# Substitutions in a nanobody against a Chloroflexota DUF503 protein

The target was a DUF503 domain-containing protein from Chloroflexota.

Target sequence: MNVAVCALKFRLPENHSLKGKRQIVHSITGRLQNRFHVTAAEVEGQGLWQVCTIGIACVSNCGEHARETIEHAVAFVVEGYPDIEVLGVRMEVIPVD

Starting nanobody, numbered sequentially along the chain: QVKLEESGGGSVQAGGSLRLSCAASGHTKRILYMGWFRQVPGKEREGVARIFTLIDSPWYADSVRDRFTISQDNAKNTVYLQMNSLKLEDTAIYYCTLAQSLSEYYNPSDYVWGQGTQVTVSS

Modelled complex:
């Protein structure tokens, strides 16, 4: 069994409120969960209105498939939210016995 | 208008190495994937290697895994293909490709394609 985990960190230069950020984060995480059947949540920066870190995770018995799912999820976010500025993406595939 | 500039092709004896380079320019959107296809005359183009640029995550066709290495220099929007232990069957025209969206990624006919560079492996 493999778990792919990803931290997607980005800035929202056009956002000017904590409420606006929460709406964007809710939109991103909901769409990720519905489209890719992944777990997604904000994991850092909850008090910051222009910076966000979203954690994304999925489980597969194939590490290559898990990696591809994360890649497509990240691509979906950057494509669907052109106003975000990607600060960094980290991914690991963790074998779990 | 997005352009791809390929270099590094040529002739080499079997067991030898070549390094291909491909630089992208003129793009207005983030590049999501860069990679390489190859085509033997009379056959369909086949994927060789690609990299998801945001994570530096490579993929390889089974026929080249462990012999070819794809890498990138994000500052230059350039991808490299190091081809080691070349075989006669690696002789082909190699095309650099890129995709700027998931829609493009799912449809290879929608990629940006380079002009192609010849790689010839001889005995």
């Amino acid at each position: 069994m493999n778990v792919a985990v990803c931290a997607l960190k980005f800035r929202l230069p056009e956002n000017h409120s904590l409420k606006g950020k929460r709406q964007i984060v809710h939109s991103i995480t909901g769409r990720l969960q519905n489209r890719f059947h992944v777990t997604a949540a904000e994991v850092e920066g909850q008090g910051l209105w222009q910076v966000c870190t979203i954690g994304i995770a999925c489980v597969s018995n194939c590490g290559e498939h898990a990696r591809e799912t994360i890649e497509h999820a990240v691509a979906f976010v950057v494509e669907g939210y052109p106003d975000i500025e990607v600060l960094g993406v980290r991914m690991e595939v963790i074998p779990v016995d | 208008q997005v352009k791809l500039e390929e270099s590094g092709g040529g002739s080499v004896q079997a067991g030898g190495s070549l390094r291909l380079s491909c630089a992208a320019s003129g793009h207005t959107k983030r590049i999501l994937y860069m990679g390489w296809f190859r085509q033997v005359p009379g056959k369909e183009r086949e994927g060789v290697a690609r990299i998801f640029t945001l994570i530096d995550s490579p993929w390889y066709a089974d026929s080249v895994r462990d012999r070819f290495t794809i890498s990138q220099d994000n500052a230059k929007n350039t991808v490299y293909l190091q081809m080691n232990s070349l075989k006669l069957e690696d002789t082909a025209i190699y095309y650099c490709t890129l995709a700027q969206s998931l829609s493009e990624y799912y449809n290879p006919s929608d990629y940006v394609w380079g002009q192609g560079t010849q790689v010839t492996v001889s005995s």

All structures and changes in binding described here were computed, not measured.

## 1. I55A

In the starting design, the first baseline, I55 in the nanobody's CDR2 rested against V89 and M91 on a target strand. Our model estimated that I55A boosted binding.

Alanine kept both contacts. Elsewhere, nanobody Y33 settled against target E71, and nanobody Y105 gained a hydrogen bond to target E68. A methyl group was apparently enough for this hydrophobic patch, and shedding bulk may have let the neighboring loops sit closer. This variant became the baseline.

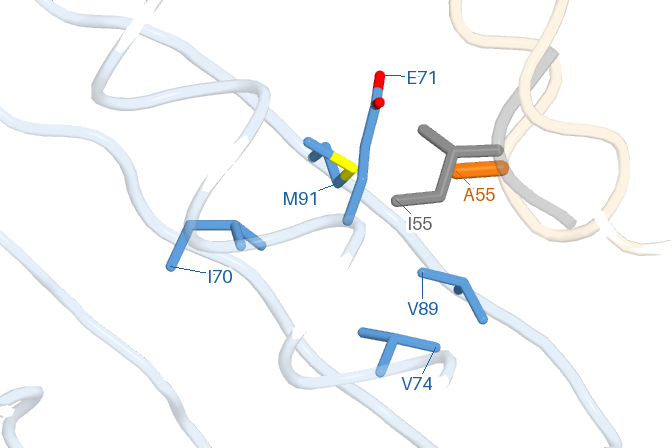
I55A beside target I70, E71, V74, V89 and M91, with the old side chain gray, the new one orange and target residues blue. In every panel, a dashed line is a polar contact in that particular model; the text counts only contacts that most of the models share.

## 2. Y33H and S101G

Y33 in CDR1 lay against the target's helical residues E71 and H72 and hydrogen-bonded to both, while S101 in CDR3 only grazed target E79. With Y33H and S101G, predicted binding came out weaker than for the baseline.

G101 made a backbone hydrogen bond to target E79, but H33 had no lasting contact, and several CDR2 contacts shifted. Histidine was probably too short to replace tyrosine, although the two effects could not be separated. Neither substitution was kept.

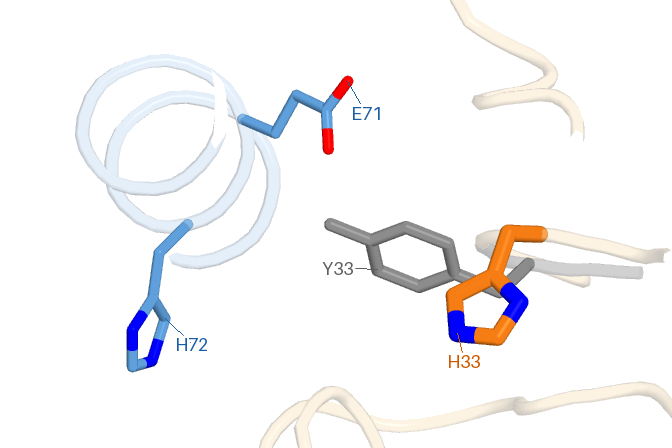
Y33H with target E71 and H72.

## 3. S101F and Y106E

This variant replaced S101, at the fringe of target E79, and CDR3's Y106, which leaned on target H72 and hydrogen-bonded to it. In the model, it seemed to bind less strongly than the baseline.

F101 still only brushed E79, and E106 made no persistent contact. Nanobody Y33 also lost its hydrogen bond to target H72. An added negative charge may have been unwelcome near this glutamate-rich helix, but the phenylalanine could have contributed too. The baseline stayed.

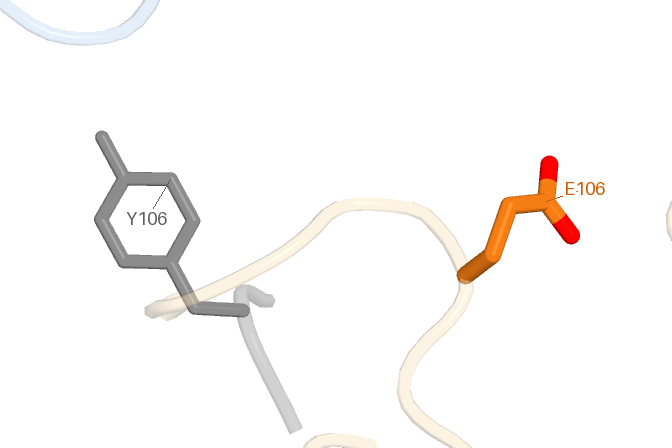
Y106E, with the old binder laid onto the new pose and no target residue close enough to draw.

## 4. Y106K

Here Y106, with its ring contact and hydrogen bond to target H72, became lysine. No effect on affinity was expected from the calculation.

K106 scarcely reached H72, and hydrogen bonds from nanobody Y33 to target H72 and from nanobody Y105 to target E68 disappeared. Either those bonds were worth little, or a positive charge near the acidic helix offset their loss. The baseline kept Y106.

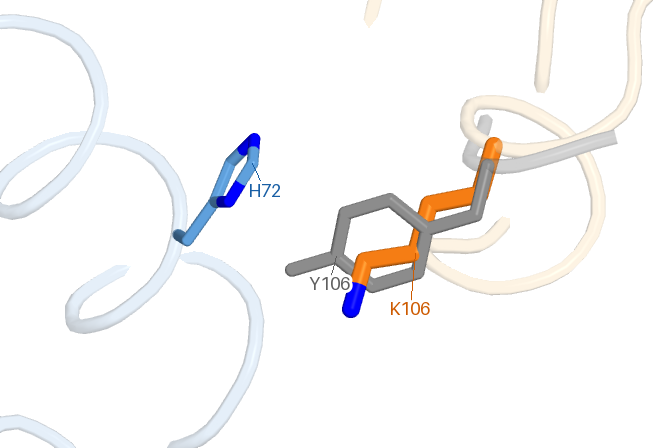
Y106K with target H72.

## 5. T53V

T53 in CDR2 had no regular contact with the target. The T53V variant was predicted to show binding on par with the baseline.

Valine made no regular contact either. It resembles threonine in shape, with a methyl in place of the hydroxyl, and that difference probably mattered little away from the target surface. T53 remained.

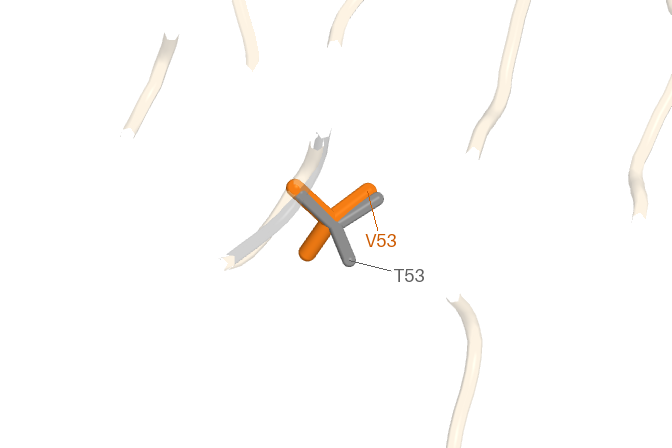
T53V, with no target residue close enough to draw.

## 6. A55M

Nanobody A55 sat against target V89 and M91. Our model estimated that A55M diminished binding.

Methionine kept those partners and also reached target I70 and E71, while nanobody Y33 no longer lay against E71. More contacts did not mean a better fit: like the original isoleucine, methionine probably took up room needed for close docking. Alanine was retained.

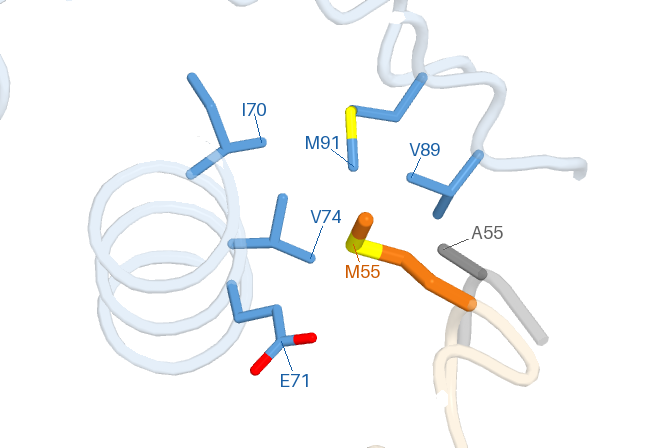
A55M with target I70, E71, V74, V89 and M91.

## 7. L102N

L102 in CDR3 covered target H72, A75, F76 and E79, and its backbone hydrogen-bonded to E79. With L102N, computed binding came out weaker than for the baseline.

Asparagine kept only a marginal contact with E79. The neighboring nanobody residues Y105 and Y106 lost their hydrogen bonds to target E68 and H72, respectively. A short polar side chain apparently could not cover this stretch of helix or steady the loop. The substitution was dropped.

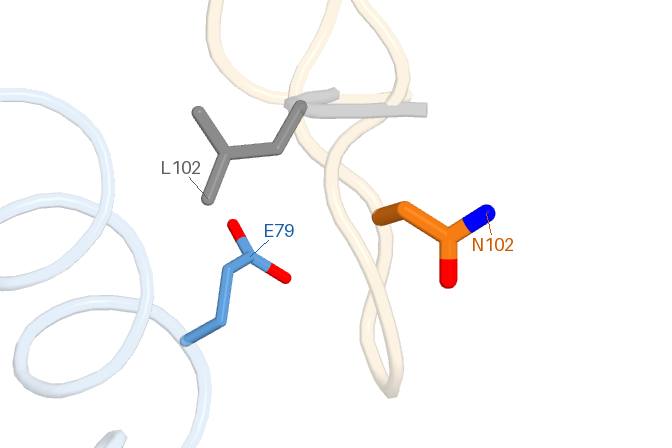
L102N with target E79, the old binder laid onto the new pose.

## 8. P58F and W59F

In CDR2, P58 lightly touched target R67, and W59 lightly touched target E64. The variant with phenylalanine at both positions seemed, in the model, to bind about as strongly as the baseline.

F59 rested against E64, while F58 only skimmed target R67 and E71. Nanobody R50 gained a salt bridge with E71, but nanobody L54 left target V78. Gains and losses may have cancelled, or this edge of the interface may have mattered little. Neither change was carried forward.

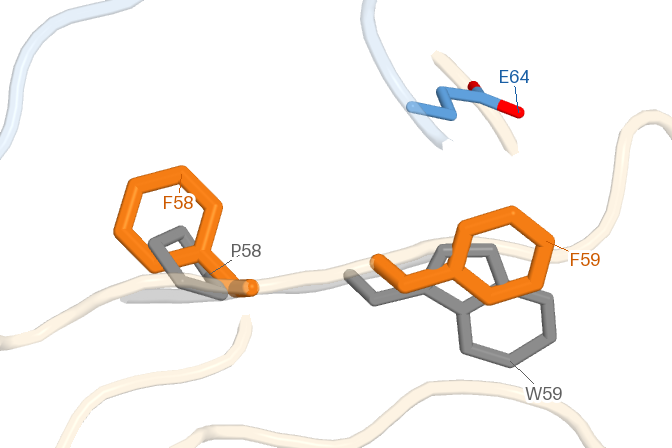
W59F and P58F with target E64.

## 9. Y106R

Arginine replaced nanobody Y106, the partner of target H72. The predicted effect on affinity was negligible.

Like lysine, arginine hardly contacted H72, and the same hydrogen bonds from nanobody Y33 and Y105 were lost. The agreement suggested that this position could trade its ring for a long, positive side chain at little net cost. The baseline was unchanged.

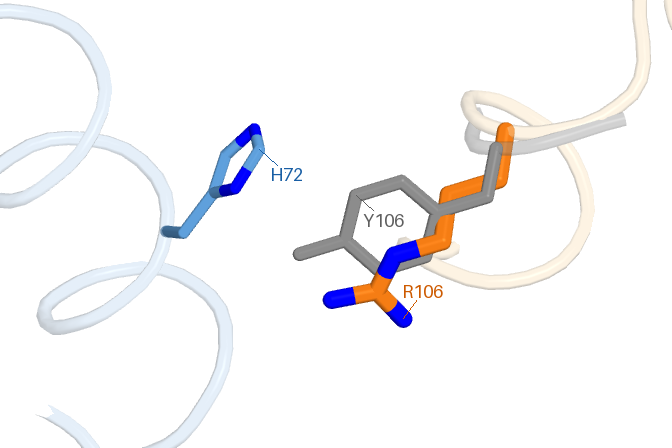
Y106R with target H72.

## 10. F52N and A55G

In CDR2, F52 lay against target E71, V74 and A75, and A55 against target V89 and M91. The variant carrying F52N and A55G was expected to show far weaker binding than the baseline.

The model could not place it reliably on the target, so its contacts were unknown. Both substitutions removed nonpolar surface, and glycine may also have loosened the loop, but the loss could not be assigned to either alone. Both were discarded.

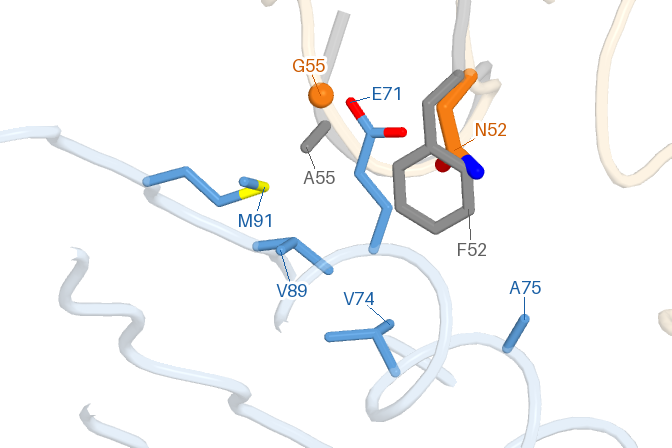
F52N and A55G, laid onto the earlier design's pose, with target E71, V74, A75, V89 and M91.

## 11. L102W and Y106K

Nanobody L102 contacted target H72, A75, F76 and E79, and nanobody Y106 contacted target H72. Our model estimated that L102W together with Y106K boosted binding.

W102 spread across target E68, E71, H72 and A75, hydrogen-bonded to H72 and kept the backbone bond to target E79. K106 formed a salt bridge with E68, while nanobody R50 switched its salt bridge from E68 to E71. Nanobody W59 settled against target E64, and Y33 lost its bond to target H72.

Because Y106K alone had been neutral in the model, the gain probably depended on tryptophan, whose broad ring offers both nonpolar surface and a hydrogen bond donor. Lysine may still have helped in this new setting. Both substitutions joined I55A in the baseline.

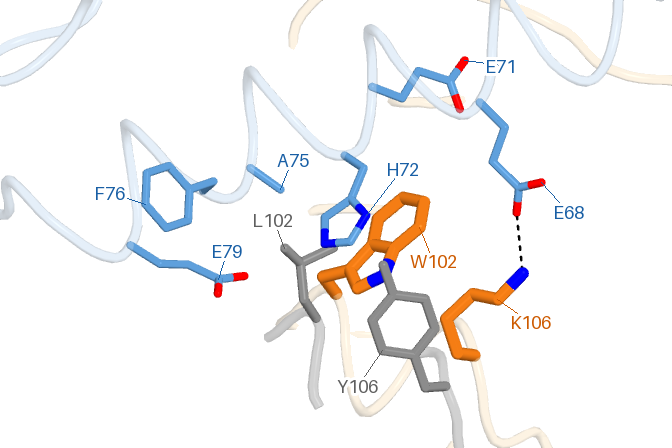
L102W and Y106K with target E68, E71, H72, A75, F76 and E79.

## 12. L54F and W102Y

L54 in CDR2 touched target V78 and V89, while W102 spanned target E68, E71, H72 and A75. With L54F and W102Y, modelled binding came out weaker than for the baseline.

F54 added a contact with target V86. Y102 kept H72, A75 and the backbone bond to target E79, but lost E68, E71 and the hydrogen bond to H72. The smaller ring was a plausible cause, though L54F was not tested separately. The pair was set aside.

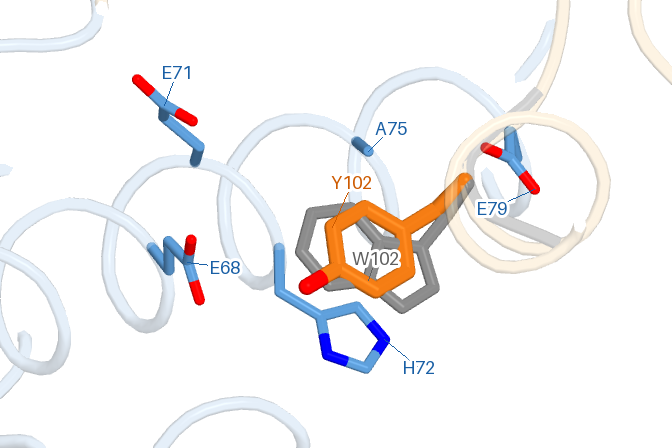
W102Y with target E68, E71, H72, A75 and E79.

## 13. W102H

This time the only change was at nanobody W102, which covered the target helix from E68 to A75. The W102H variant seemed to bind less strongly than the baseline in the prediction.

Histidine preserved the hydrogen bonds to target H72 and E79, but its ring rested on H72 alone. Nanobody Y33 also lost its hold on target E71. The hydrogen bonds were apparently insufficient without tryptophan's broad surface. W102 stayed.

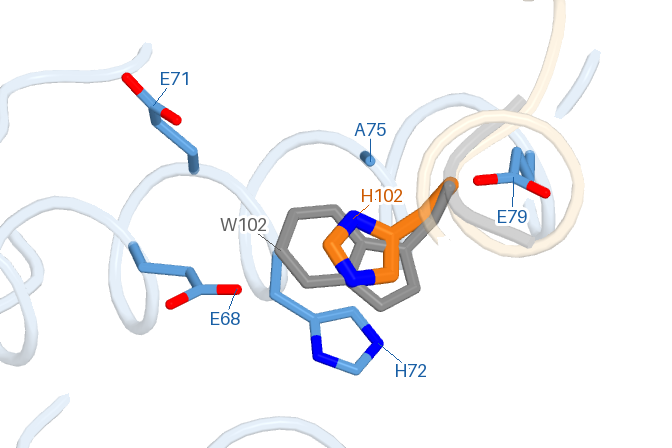
W102H with target E68, E71, H72, A75 and E79.

## 14. Y33R

Nanobody Y33 pressed against target E71 and hydrogen-bonded to it. The computed effect of Y33R on affinity was strongly detrimental.

Arginine formed salt bridges with target E68 and E71, yet nanobody R50 shifted from E71 to E68, W102 slid toward target F76 and E79, and L54 lost target V78. A third positive side chain may have competed with nanobody R50 and K106 for the same glutamates, while giving up tyrosine's snug fit. The baseline kept Y33.

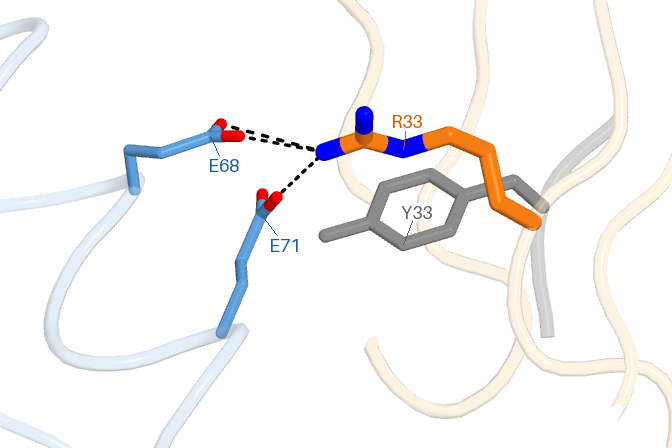
Y33R with target E68 and E71.

## 15. W102Q

Glutamine replaced nanobody W102, which lay along the target helix and hydrogen-bonded to target H72. The W102Q variant was predicted to show much weaker binding than the baseline.

Q102 touched target H72, A75 and E79 and kept the backbone bond, but lost target E68, E71 and the hydrogen bond to H72. Nanobody Y33 again lost contact with E71. A flexible polar chain was presumably a poor replacement for a large, rigid ring. The variant was not adopted.

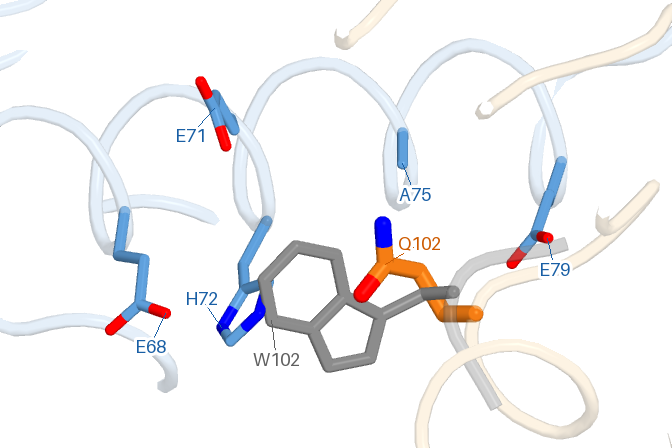
W102Q with target E68, E71, H72, A75 and E79.

## 16. A55F

Nanobody A55 still contacted target V89 and M91. Our model estimated that A55F sharply diminished binding.

Like methionine, phenylalanine added contacts with target I70 and E71, and no contacts were lost elsewhere. The contacts alone therefore did not explain the drop. Since the model also preferred alanine to isoleucine and methionine, crowding was the likeliest reason. A55 was kept.

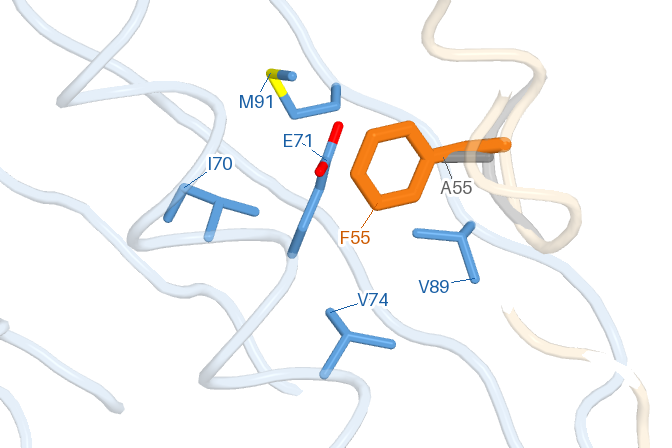
A55F with target I70, E71, V74, V89 and M91.

## 17. F52L

Nanobody F52 rested on target E71 and V74. With F52L, predicted binding came out far weaker than for the baseline.

Leucine touched E71 but no longer V74. Nanobody S57 lost its hydrogen bond to E71, and nanobody W59 came away from target E64. Being hydrophobic was apparently not enough here, and the flat ring may have both filled the space and positioned the rest of CDR2. Phenylalanine remained.

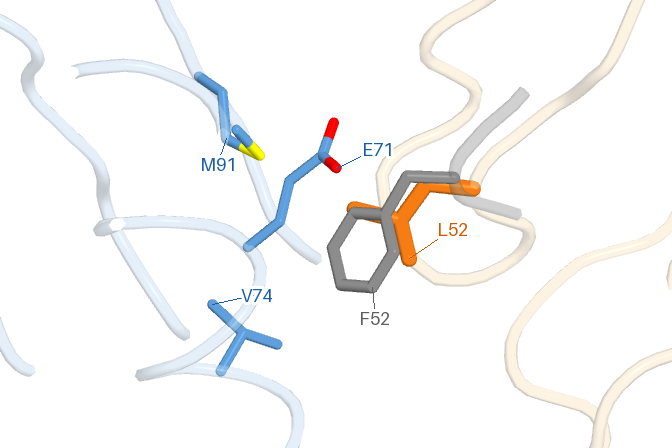
F52L with target E71, V74 and M91.

## 18. R30N and S57A

R30 in CDR1 just grazed target V86, and S57 in CDR2 hydrogen-bonded to target E71. By the model's estimate, the variant with R30N and S57A seemed to bind about as strongly as the baseline.

N30 had no stable contact, and A57 could not form the side-chain hydrogen bond. Nanobody R50, L54 and W59 also lost their contacts with target E71, V78 and E64, respectively. These interactions may have been dispensable, though the contacts did not show why so many losses cost so little. The baseline stood.

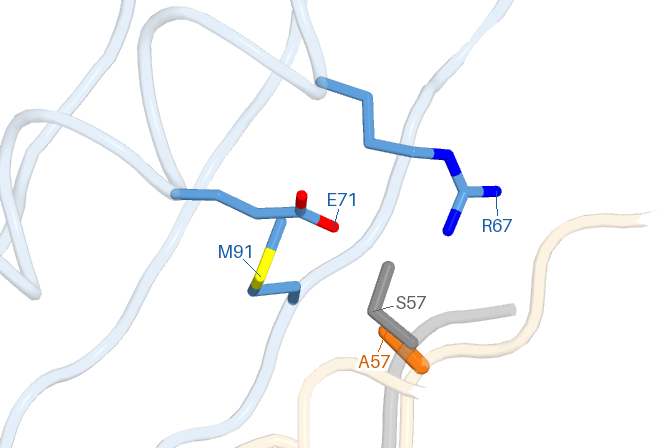
S57A with target R67, E71 and M91.

## 19. F52H

Histidine replaced nanobody F52, which lay on target E71 and V74. The expected effect on affinity was detrimental.

H52 kept E71 and touched target M91, but lost V74. As with leucine, nanobody S57 and W59 lost their partners. The predicted penalty was smaller than leucine's, suggesting that a flat ring helped but a larger, nonpolar one fitted best. F52H was not kept.

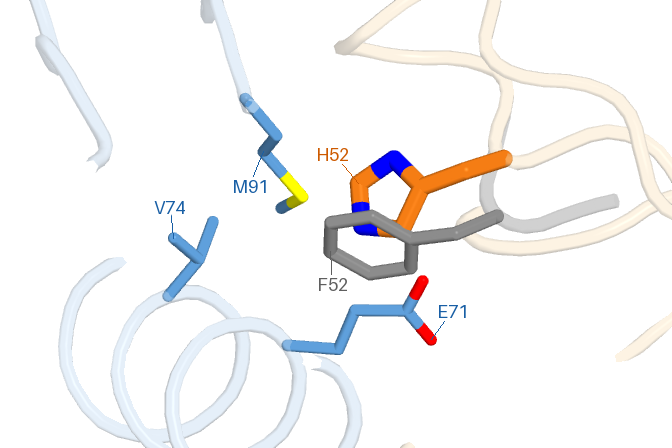
F52H with target E71, V74 and M91.

## What the target favored

The best design was variant 11, carrying I55A, L102W and Y106K. It was predicted to bind far more strongly than the starting nanobody, with a confidently modelled interface.

Final sequence: QVKLEESGGGSVQAGGSLRLSCAASGHTKRILYMGWFRQVPGKEREGVARIFTLADSPWYADSVRDRFTISQDNAKNTVYLQMNSLKLEDTAIYYCTLAQSWSEYKNPSDYVWGQGTQVTVSS

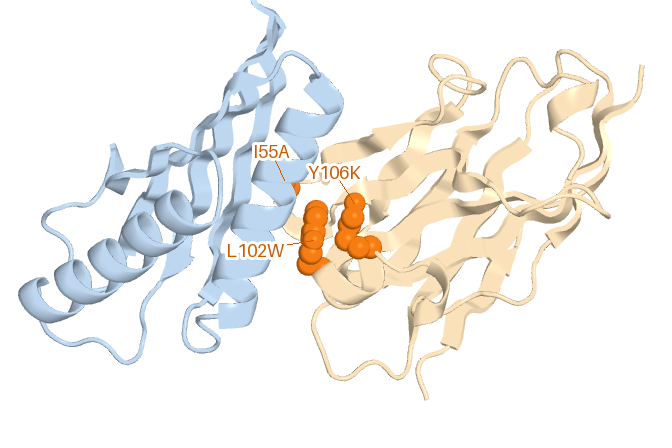
The final complex, with the target pale blue, the nanobody pale orange and side chains that differ from the start as orange spheres.

The predictions favored three aromatic nanobody residues against the target helix: tryptophan at 102 across E68, E71, H72 and A75, phenylalanine at 52 on E71 and V74, and tyrosine at 33 hydrogen-bonded to E71. At nanobody position 55, facing target V89 and M91, they favored a small alanine.

Around this core, nanobody L32 and L54 covered nonpolar target residues, and R50 and K106 paired with target E71 and E68. Position 106 accepted tyrosine, lysine or arginine, and the changes tried at nanobody positions 30, 53 and 57 to 59 made little predicted difference.

The predictions argued against bulk at 55, smaller or more polar replacements for F52 and W102, and arginine at 33. With less certainty, they also disfavored a negative charge at 106. Overall they favored a close fit of shape, which extra contacts or salt bridges did not replace.